# Substitutions in a minibinder against bacterial Archease

The target was bacterial Archease.

Target sequence: MKQFEYLDHTADIIVKGSGDTLAEAFAAVGEGMIALMTHDAPVARAKSKAVAVDAIDRESLLVTFLSQLLLVFEVERFVPGEITVEFSSGTSLTAQLVGELFDRDRHGQGIPVKGVSYHLLEIHDATDGHPCWVQVLLDI

Starting binder: QASEAERERRRREFYALYNEVLSFILRAARDFTDETERELRRMMDELAQMVKDNPDLTRSELTQYESLKQAAEEIMREYEAQ

Predicted starting complex, target first:
């Protein structure tokens, strides 16, 4: 008996981060993305790194920031467990990353993230009674 | 002497290529091959030429370029060492 089927091999995940400030929301979504990649494994506070990000606009700033975190994880093999963000302008930030070197047995059990999408990206400043929040769609 | 509009266009071109290279590295990082190494070298050569041709890039933008260049060199070095 002949048969066929179409298999769905693309699964996207939306990560939403929030905080009292937009800097906290950026940090939160970054931590959430890393936690996805490590299956929320504990991360020791053994080492620190810094990144600096410049972009054309606020949306590009978020995407580039998260993409640079992915670069740190995938190429530098550093797992940022705690992220602190400071804006120097509406399109520039620095981030302090506290964490440890990647250990395959401890940090390698999560979902690989291939990229950060502009699709469904949202950035929301604080309003009365509501914190800042951002969301991004991750390509996995 | 570039106009303000021309400087802005050059900056947008820089960010576009920078992000293209960044995205390429991320997609290739877990399955790096001879073909992806050749393409990454070509893209990095193009980006390097753009940096040379753009005297108006800020110190911060040059630092961002240098960080990407270091990451590209590291991934290629590790691949070659296997």
């Amino acid at each position: 008996m002949k048969q066929f089927e179409y298999l769905d091999h693309t699964a996207d995940i939306i990560v939403k981060g929030s905080g009292d400030t937009l800097a906290e929301a950026f940090a939160a979504v970054g931590e959430g993305m890393i936690a996805l990649m490590t299956h929320d494994a504990p991360v020791a506070r053994a080492k620190s790194k810094a990144v600096a990000v410049d972009a054309i606009d606020r949306e590009s700033l978020l995407v580039t920031f998260l993409s640079q975190l992915l670069l740190v994880f995938e190429v530098e093999r550093f797992v940022p467990g705690e992220i602190t963000v400071e804006f120097s302008s509406g399109t520039s930030l620095t981030a302090q990353l506290v964490g440890e070197l990647f250990d395959r047995d401890r940090h390698g059990q999560g979902i690989p993230v291939k990229g950060v999408s502009y699709h469904l990206l949202e950035i929301h400043d604080a309003t009365d009674g509501h914190p800042c929040w951002v969301q991004v769609l991750l390509d996995i | 002497q570039a106009s303000e509009a021309e400087r802005e266009r050059r900056r947008r071109e820089f960010y576009a290529l920078y992000n293209e290279v960044l995205s390429f590295i991320l997609r290739a990082a877990r399955d790096f091959t001879d073909e992806t190494e050749r393409e990454l070298r070509r893209m990095m050569d193009e980006l390097a030429q753009m940096v040379k041709d753009n005297p108006d890039l800020t110190r911060s933008e040059l630092t961002q370029y240098e960080s990407l260049k270091q990451a590209a060199e590291e991934i290629m070095r590790e691949y070659e060492a296997q």

All structures and outcomes here were computed predictions, and none was tested experimentally.

## 1. Position 60

With isoleucine in place of Ser60, predicted binding was much weaker than for the starting binder, which remained the template (the best design so far). On binder helix 3, a hydrogen bond to target Asp54 became a nonpolar contact, probably a poor match for a carboxylate. Binder Asn19 also lost its hydrogen bond to target Thr64.

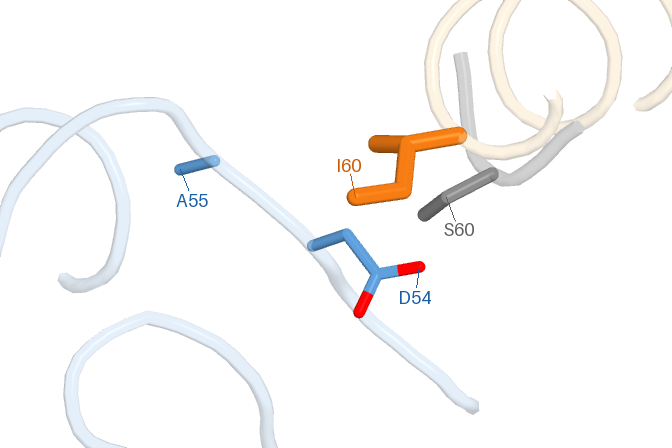
Isoleucine (orange) in place of Ser60 (gray) near target Asp54 and Ala55 (blue), with the old binder overlaid on the new pose. Each close-up shows one of several predicted models, with close polar atoms joined by dashes; the discussion ignores those that don't recur across predictions.

## 2. Position 30

Methionine in place of Arg30 was predicted to destabilize the complex greatly. This loop arginine had formed a salt bridge with target Glu74 and rested against target Pro112. Methionine touched target Lys114 instead, and losing the charge pair was a likely cost.

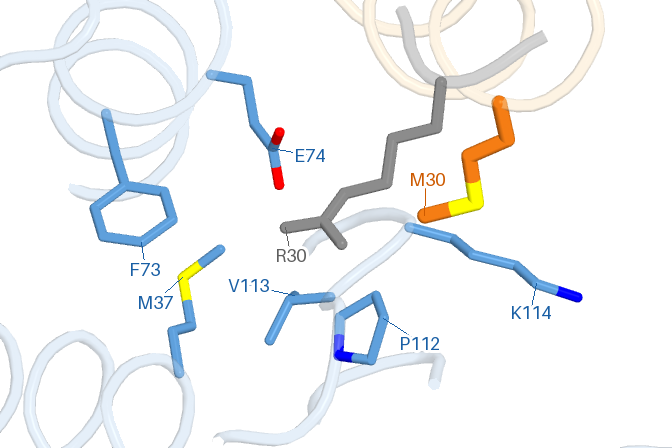
Methionine in place of Arg30, near target Glu74, Pro112 and Lys114.

## 3. Position 15

Asparagine in place of Tyr15 made predicted binding weaker. From binder helix 1, the ring had covered target Asp54, Ala55 and Ile56. Asparagine, probably too short and polar for that patch, made no lasting contact. The binder shifted, losing hydrogen bonds to target Thr64 and Gln68.

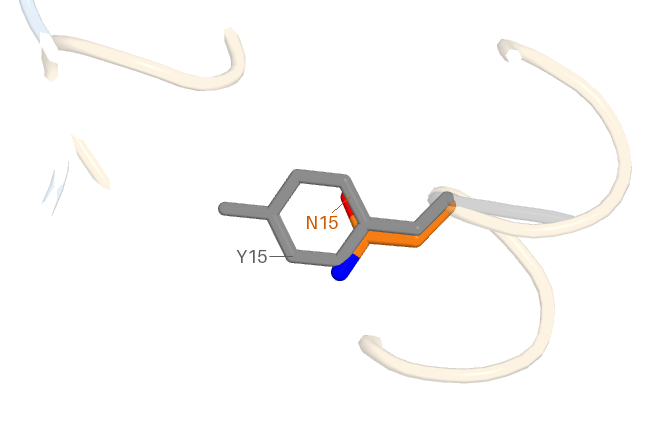
Asparagine in place of Tyr15, with the old binder overlaid on the new pose.

## 4. Position 27

Serine in place of Arg27 gave much weaker predicted binding. A salt bridge from helix 1 to target Asp139 gave way to contact with target Lys114, and binder Asn19 lost its hydrogen bond. The missing charge, the shorter reach or the changes nearby could each have contributed.

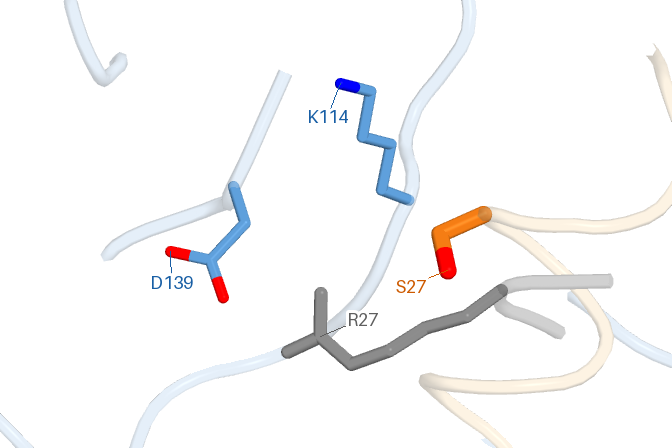
Serine in place of Arg27, near target Lys114 and Asp139.

## 5. Positions 60, 64 and 76

Together, isoleucine in place of Ser60, methionine in place of Gln64 and tyrosine in place of Met76 were predicted to destabilize the complex severely. The first two traded hydrogen bonds with target Asp54 for packing along its strand, while the tyrosine found no steady partner. Isoleucine had been costly alone and may have explained much of the loss.

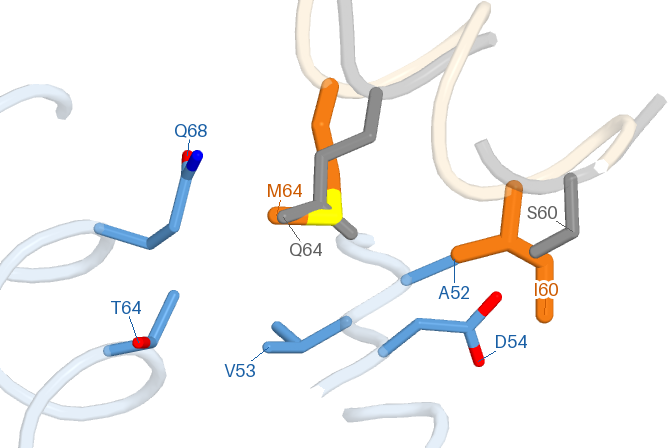
Methionine in place of Gln64 and isoleucine in place of Ser60, near target Ala52, Val53 and Asp54.

## 6. Position 75

Threonine in place of Ile75 left predicted binding much weaker. Both side chains only grazed target Val75 from helix 3, so their own contacts explained little. The effect may have been indirect, since binder Ala71 lost contact with target Leu71 and binder Arg27 lost its salt bridge.

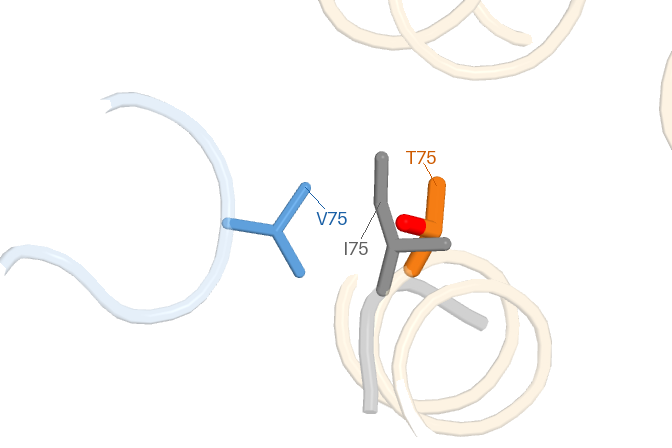
Threonine in place of Ile75, beside target Val75.

## 7. Position 8

Tryptophan in place of Glu8 was predicted to destabilize the complex substantially. The ring, early in helix 1, lay against target Ile56, which glutamate had hardly reached. No other contact changed, leaving the loss unexplained.

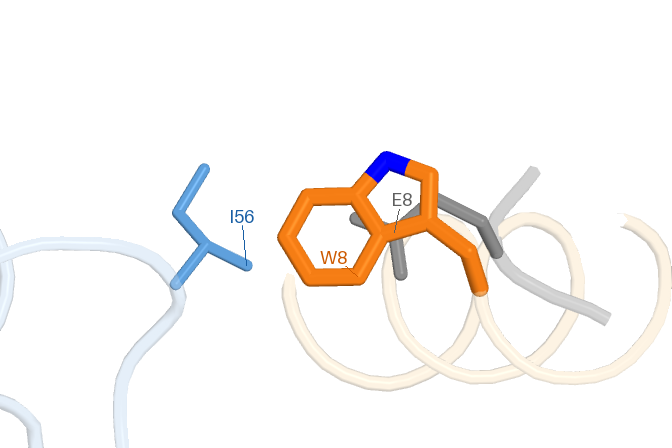
Tryptophan in place of Glu8, beside target Ile56.

## 8. Position 19

With histidine in place of Asn19, predicted binding became far weaker. Histidine kept the hydrogen bond to target Thr64 and added packing there, but binder Leu26, Arg27 and Ala71 each lost a contact. The bulkier ring may have disturbed how helix 1 sat on the target helix.

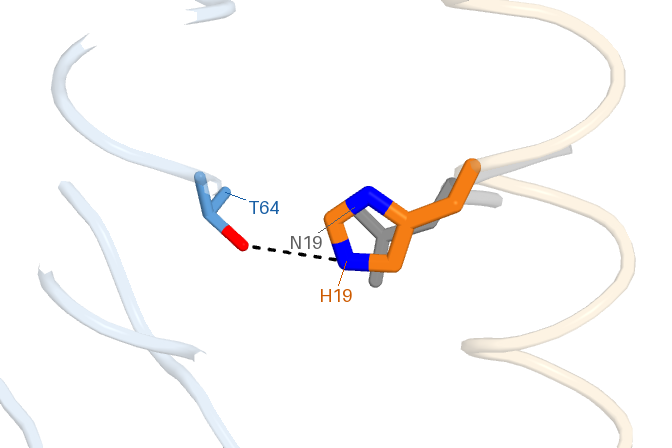
Histidine in place of Asn19, beside target Thr64.

## 9. Position 29

Valine in place of Ala29 made predicted binding stronger. Alanine, at the end of helix 1, had made no steady contact, whereas valine reached target Glu74. Its extra methyl groups plausibly filled a small gap without displacing other contacts. This design became the template.

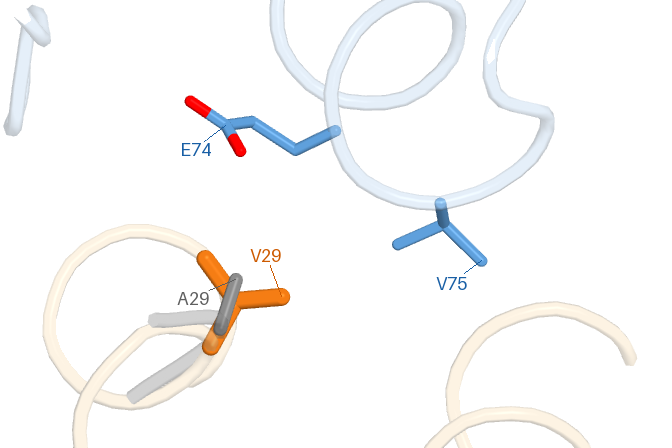
Valine in place of Ala29, near target Glu74 and Val75.

## 10. Position 27

Lysine in place of Arg27 left predicted binding about level with the new template and was not kept. The salt bridge to target Asp139 disappeared, and lysine only brushed target Lys114. Read alongside step 4, this suggested that a long, positive side chain mattered more than that particular bridge.

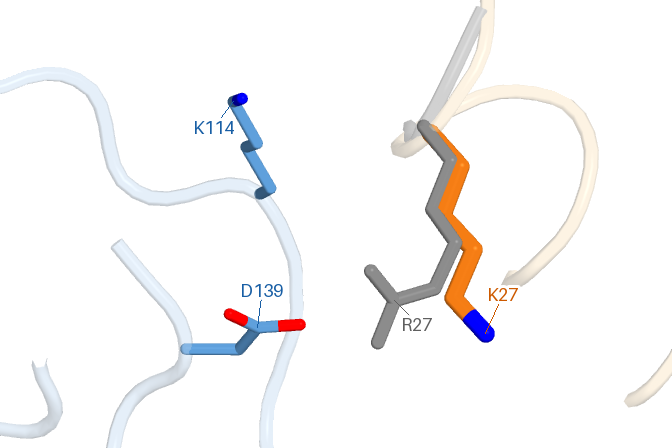
Lysine in place of Arg27, near target Lys114 and Asp139.

## 11. Position 31

Asparagine in place of Asp31 was predicted neither to stabilize nor to destabilize the complex. Neither loop residue held a target contact, which probably made the charge dispensable. The template kept aspartate.

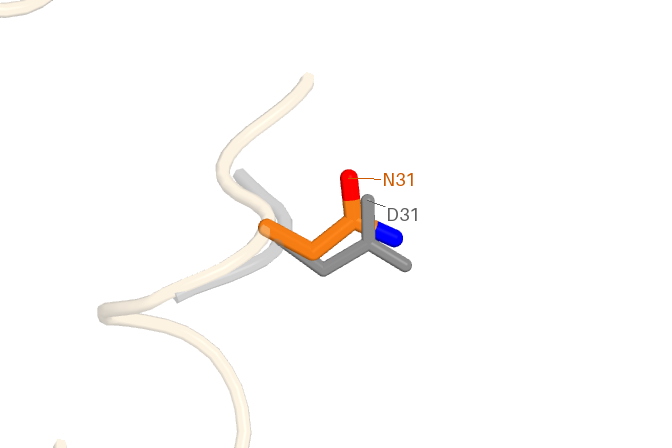
Asparagine in place of Asp31, with no target residue close enough to show.

## 12. Position 15

With leucine in place of Tyr15, predicted binding was essentially unchanged, and the template stood. Leucine no longer reached target Ile56 but still covered target Asp54 and Ala55. Unlike asparagine in step 3, it apparently offered enough nonpolar surface to replace the ring.

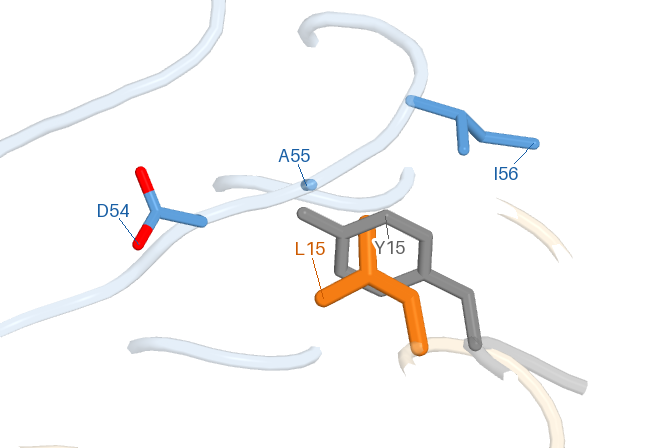
Leucine in place of Tyr15, near target Asp54, Ala55 and Ile56.

## 13. Positions 11, 26 and 64

This step combined glutamine in place of Arg11, valine in place of Leu26 and tyrosine in place of Gln64, and predicted binding was much weaker. Glutamine held no contact, and valine lost touch with target Ser67. The tyrosine lay along the target strand and hydrogen-bonded to its Asp54, but binder Tyr15 and Ser60 lost contacts nearby. Crowding was possible, though no substitution could be singled out.

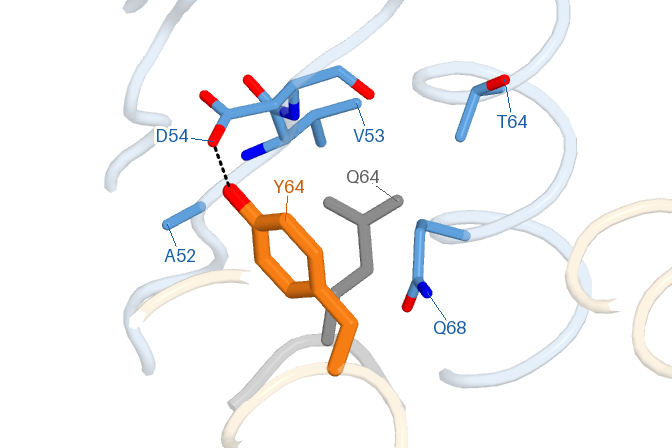
Tyrosine in place of Gln64, near target Ala52, Val53 and Asp54.

## 14. Position 62

Lysine in place of Leu62 made no appreciable difference to predicted binding and was not adopted. This helix 3 position engaged the target in neither form, which likely explained its tolerance of a new charge.

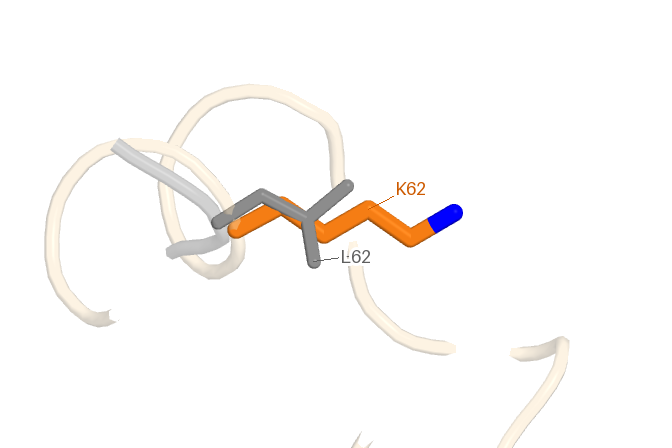
Lysine in place of Leu62, with no target residue close enough to show.

## 15. Position 26

Valine in place of Leu26, now alone, left predicted binding about the same. It retained target Leu70 and Leu71 and exchanged target Ser67 for Lys114, so a smaller hydrophobic residue seemed sufficient on this part of helix 1. Valine alone therefore did not account for step 13. The template kept leucine.

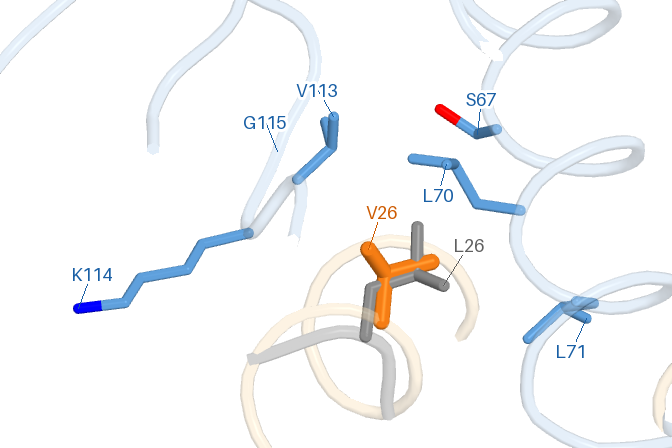
Valine in place of Leu26, near target Ser67, Leu70, Leu71 and Lys114.

## 16. Positions 22, 30 and 60

Phenylalanine in place of Leu22, phenylalanine in place of Arg30 and threonine in place of Ser60 were jointly predicted to destabilize the complex greatly. Binder Phe22 added contact with target Gln68, but the salt bridge to target Glu74 vanished, as did the serine's hydrogen bond and the packing of binder Val29. The lost bridge echoed step 2, although the three effects could not be separated.

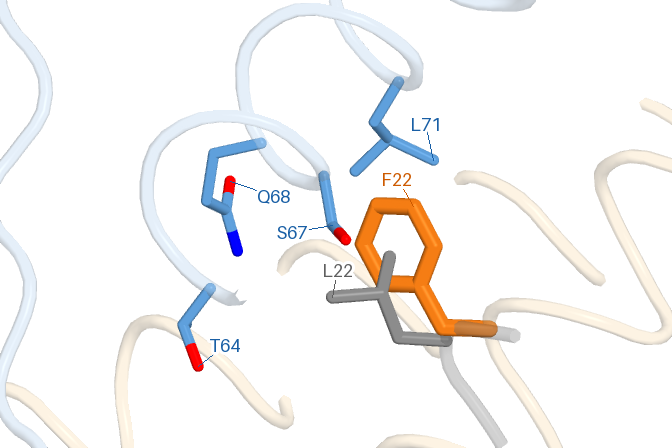
Phenylalanine in place of Leu22, near target Ser67, Gln68 and Leu71.

## 17. Positions 15, 61 and 64

Leucine in place of Tyr15, glutamine in place of Glu61 and methionine in place of Gln64 were together predicted to stabilize the complex, and all three entered the template. Leucine covered target Asp54 and Ala55, methionine lay against target Val53 and Asp54, and glutamine hydrogen-bonded to that aspartate. Binder Arg11 gained a salt bridge to it and a hydrogen bond to the backbone of target Ala55, while binder Ser60 lost its hydrogen bond.

Removing a negative charge beside target Asp54 may have relieved repulsion, but glutamine was never tried alone, so the gain belonged to the combination.

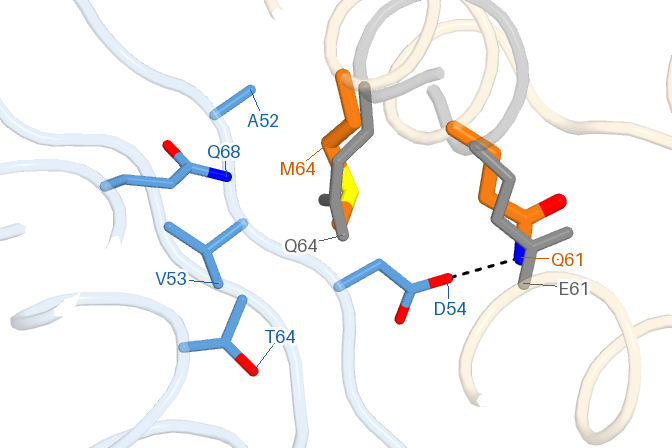
Methionine in place of Gln64 and glutamine in place of Glu61, near target Ala52, Val53 and Asp54.

## 18. Positions 18, 19 and 68

With arginine in place of Tyr18, glycine in place of Asn19 and phenylalanine in place of Leu68, predicted binding was far weaker, so the template stood. Hydrogen bonds to target Gln68 and Thr64 disappeared, although phenylalanine gained packing against target Leu71. The new arginine paired with target Asp54 while binder Arg11 let go, merely swapping one bridge for another. Glycine may also have loosened helix 1, but individual contributions remained unresolved.

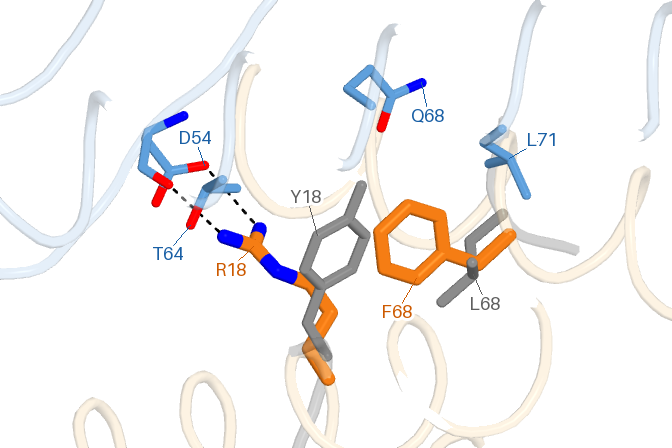
Arginine in place of Tyr18 and phenylalanine in place of Leu68, near target Asp54, Thr64, Gln68 and Leu71.

## What the predictions favored

The best design came from step 17 and carried Leu15, Val29, Gln61 and Met64. Its predicted binding was much stronger than the starting binder's, and its interface was modelled with confidence.

Final binder: QASEAERERRRREFLALYNEVLSFILRAVRDFTDETERELRRMMDELAQMVKDNPDLTRSQLTMYESLKQAAEEIMREYEAQ

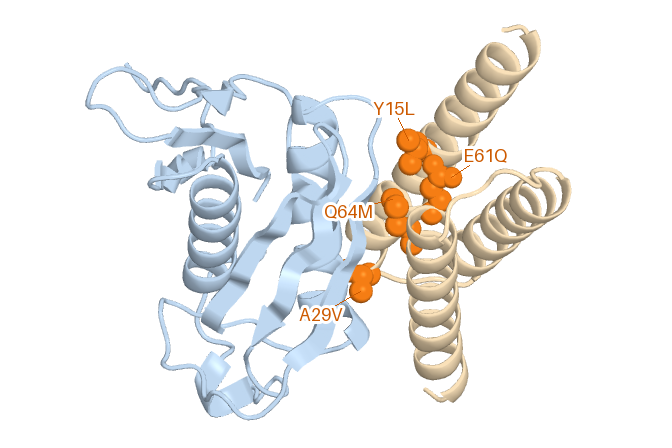
The final complex, with the target pale blue, the binder pale orange and the substituted side chains as orange spheres.

Along the target helix, the predictions favored aliphatic side chains at binder positions 22, 26 and 29, with binder Tyr18 and Asn19 hydrogen-bonding to target Gln68 and Thr64. Binder Arg30 paired with target Glu74, and position 27 accepted arginine or lysine. Binder Ala71 and Glu74 touched target Val75, and binder Glu78 paired with target Arg77, but these three were never varied.

Around target Asp54, the favored arrangement combined nonpolar packing from binder Leu15 and Met64 with polar partners in binder Arg11 and Gln61.

The predictions argued against short polar residues at binder positions 15, 27 and 75, hydrophobic replacements for Arg30, isoleucine at 60, histidine at 19 and tryptophan at 8. Added contact alone was a poor guide, especially when existing interactions were lost along the way.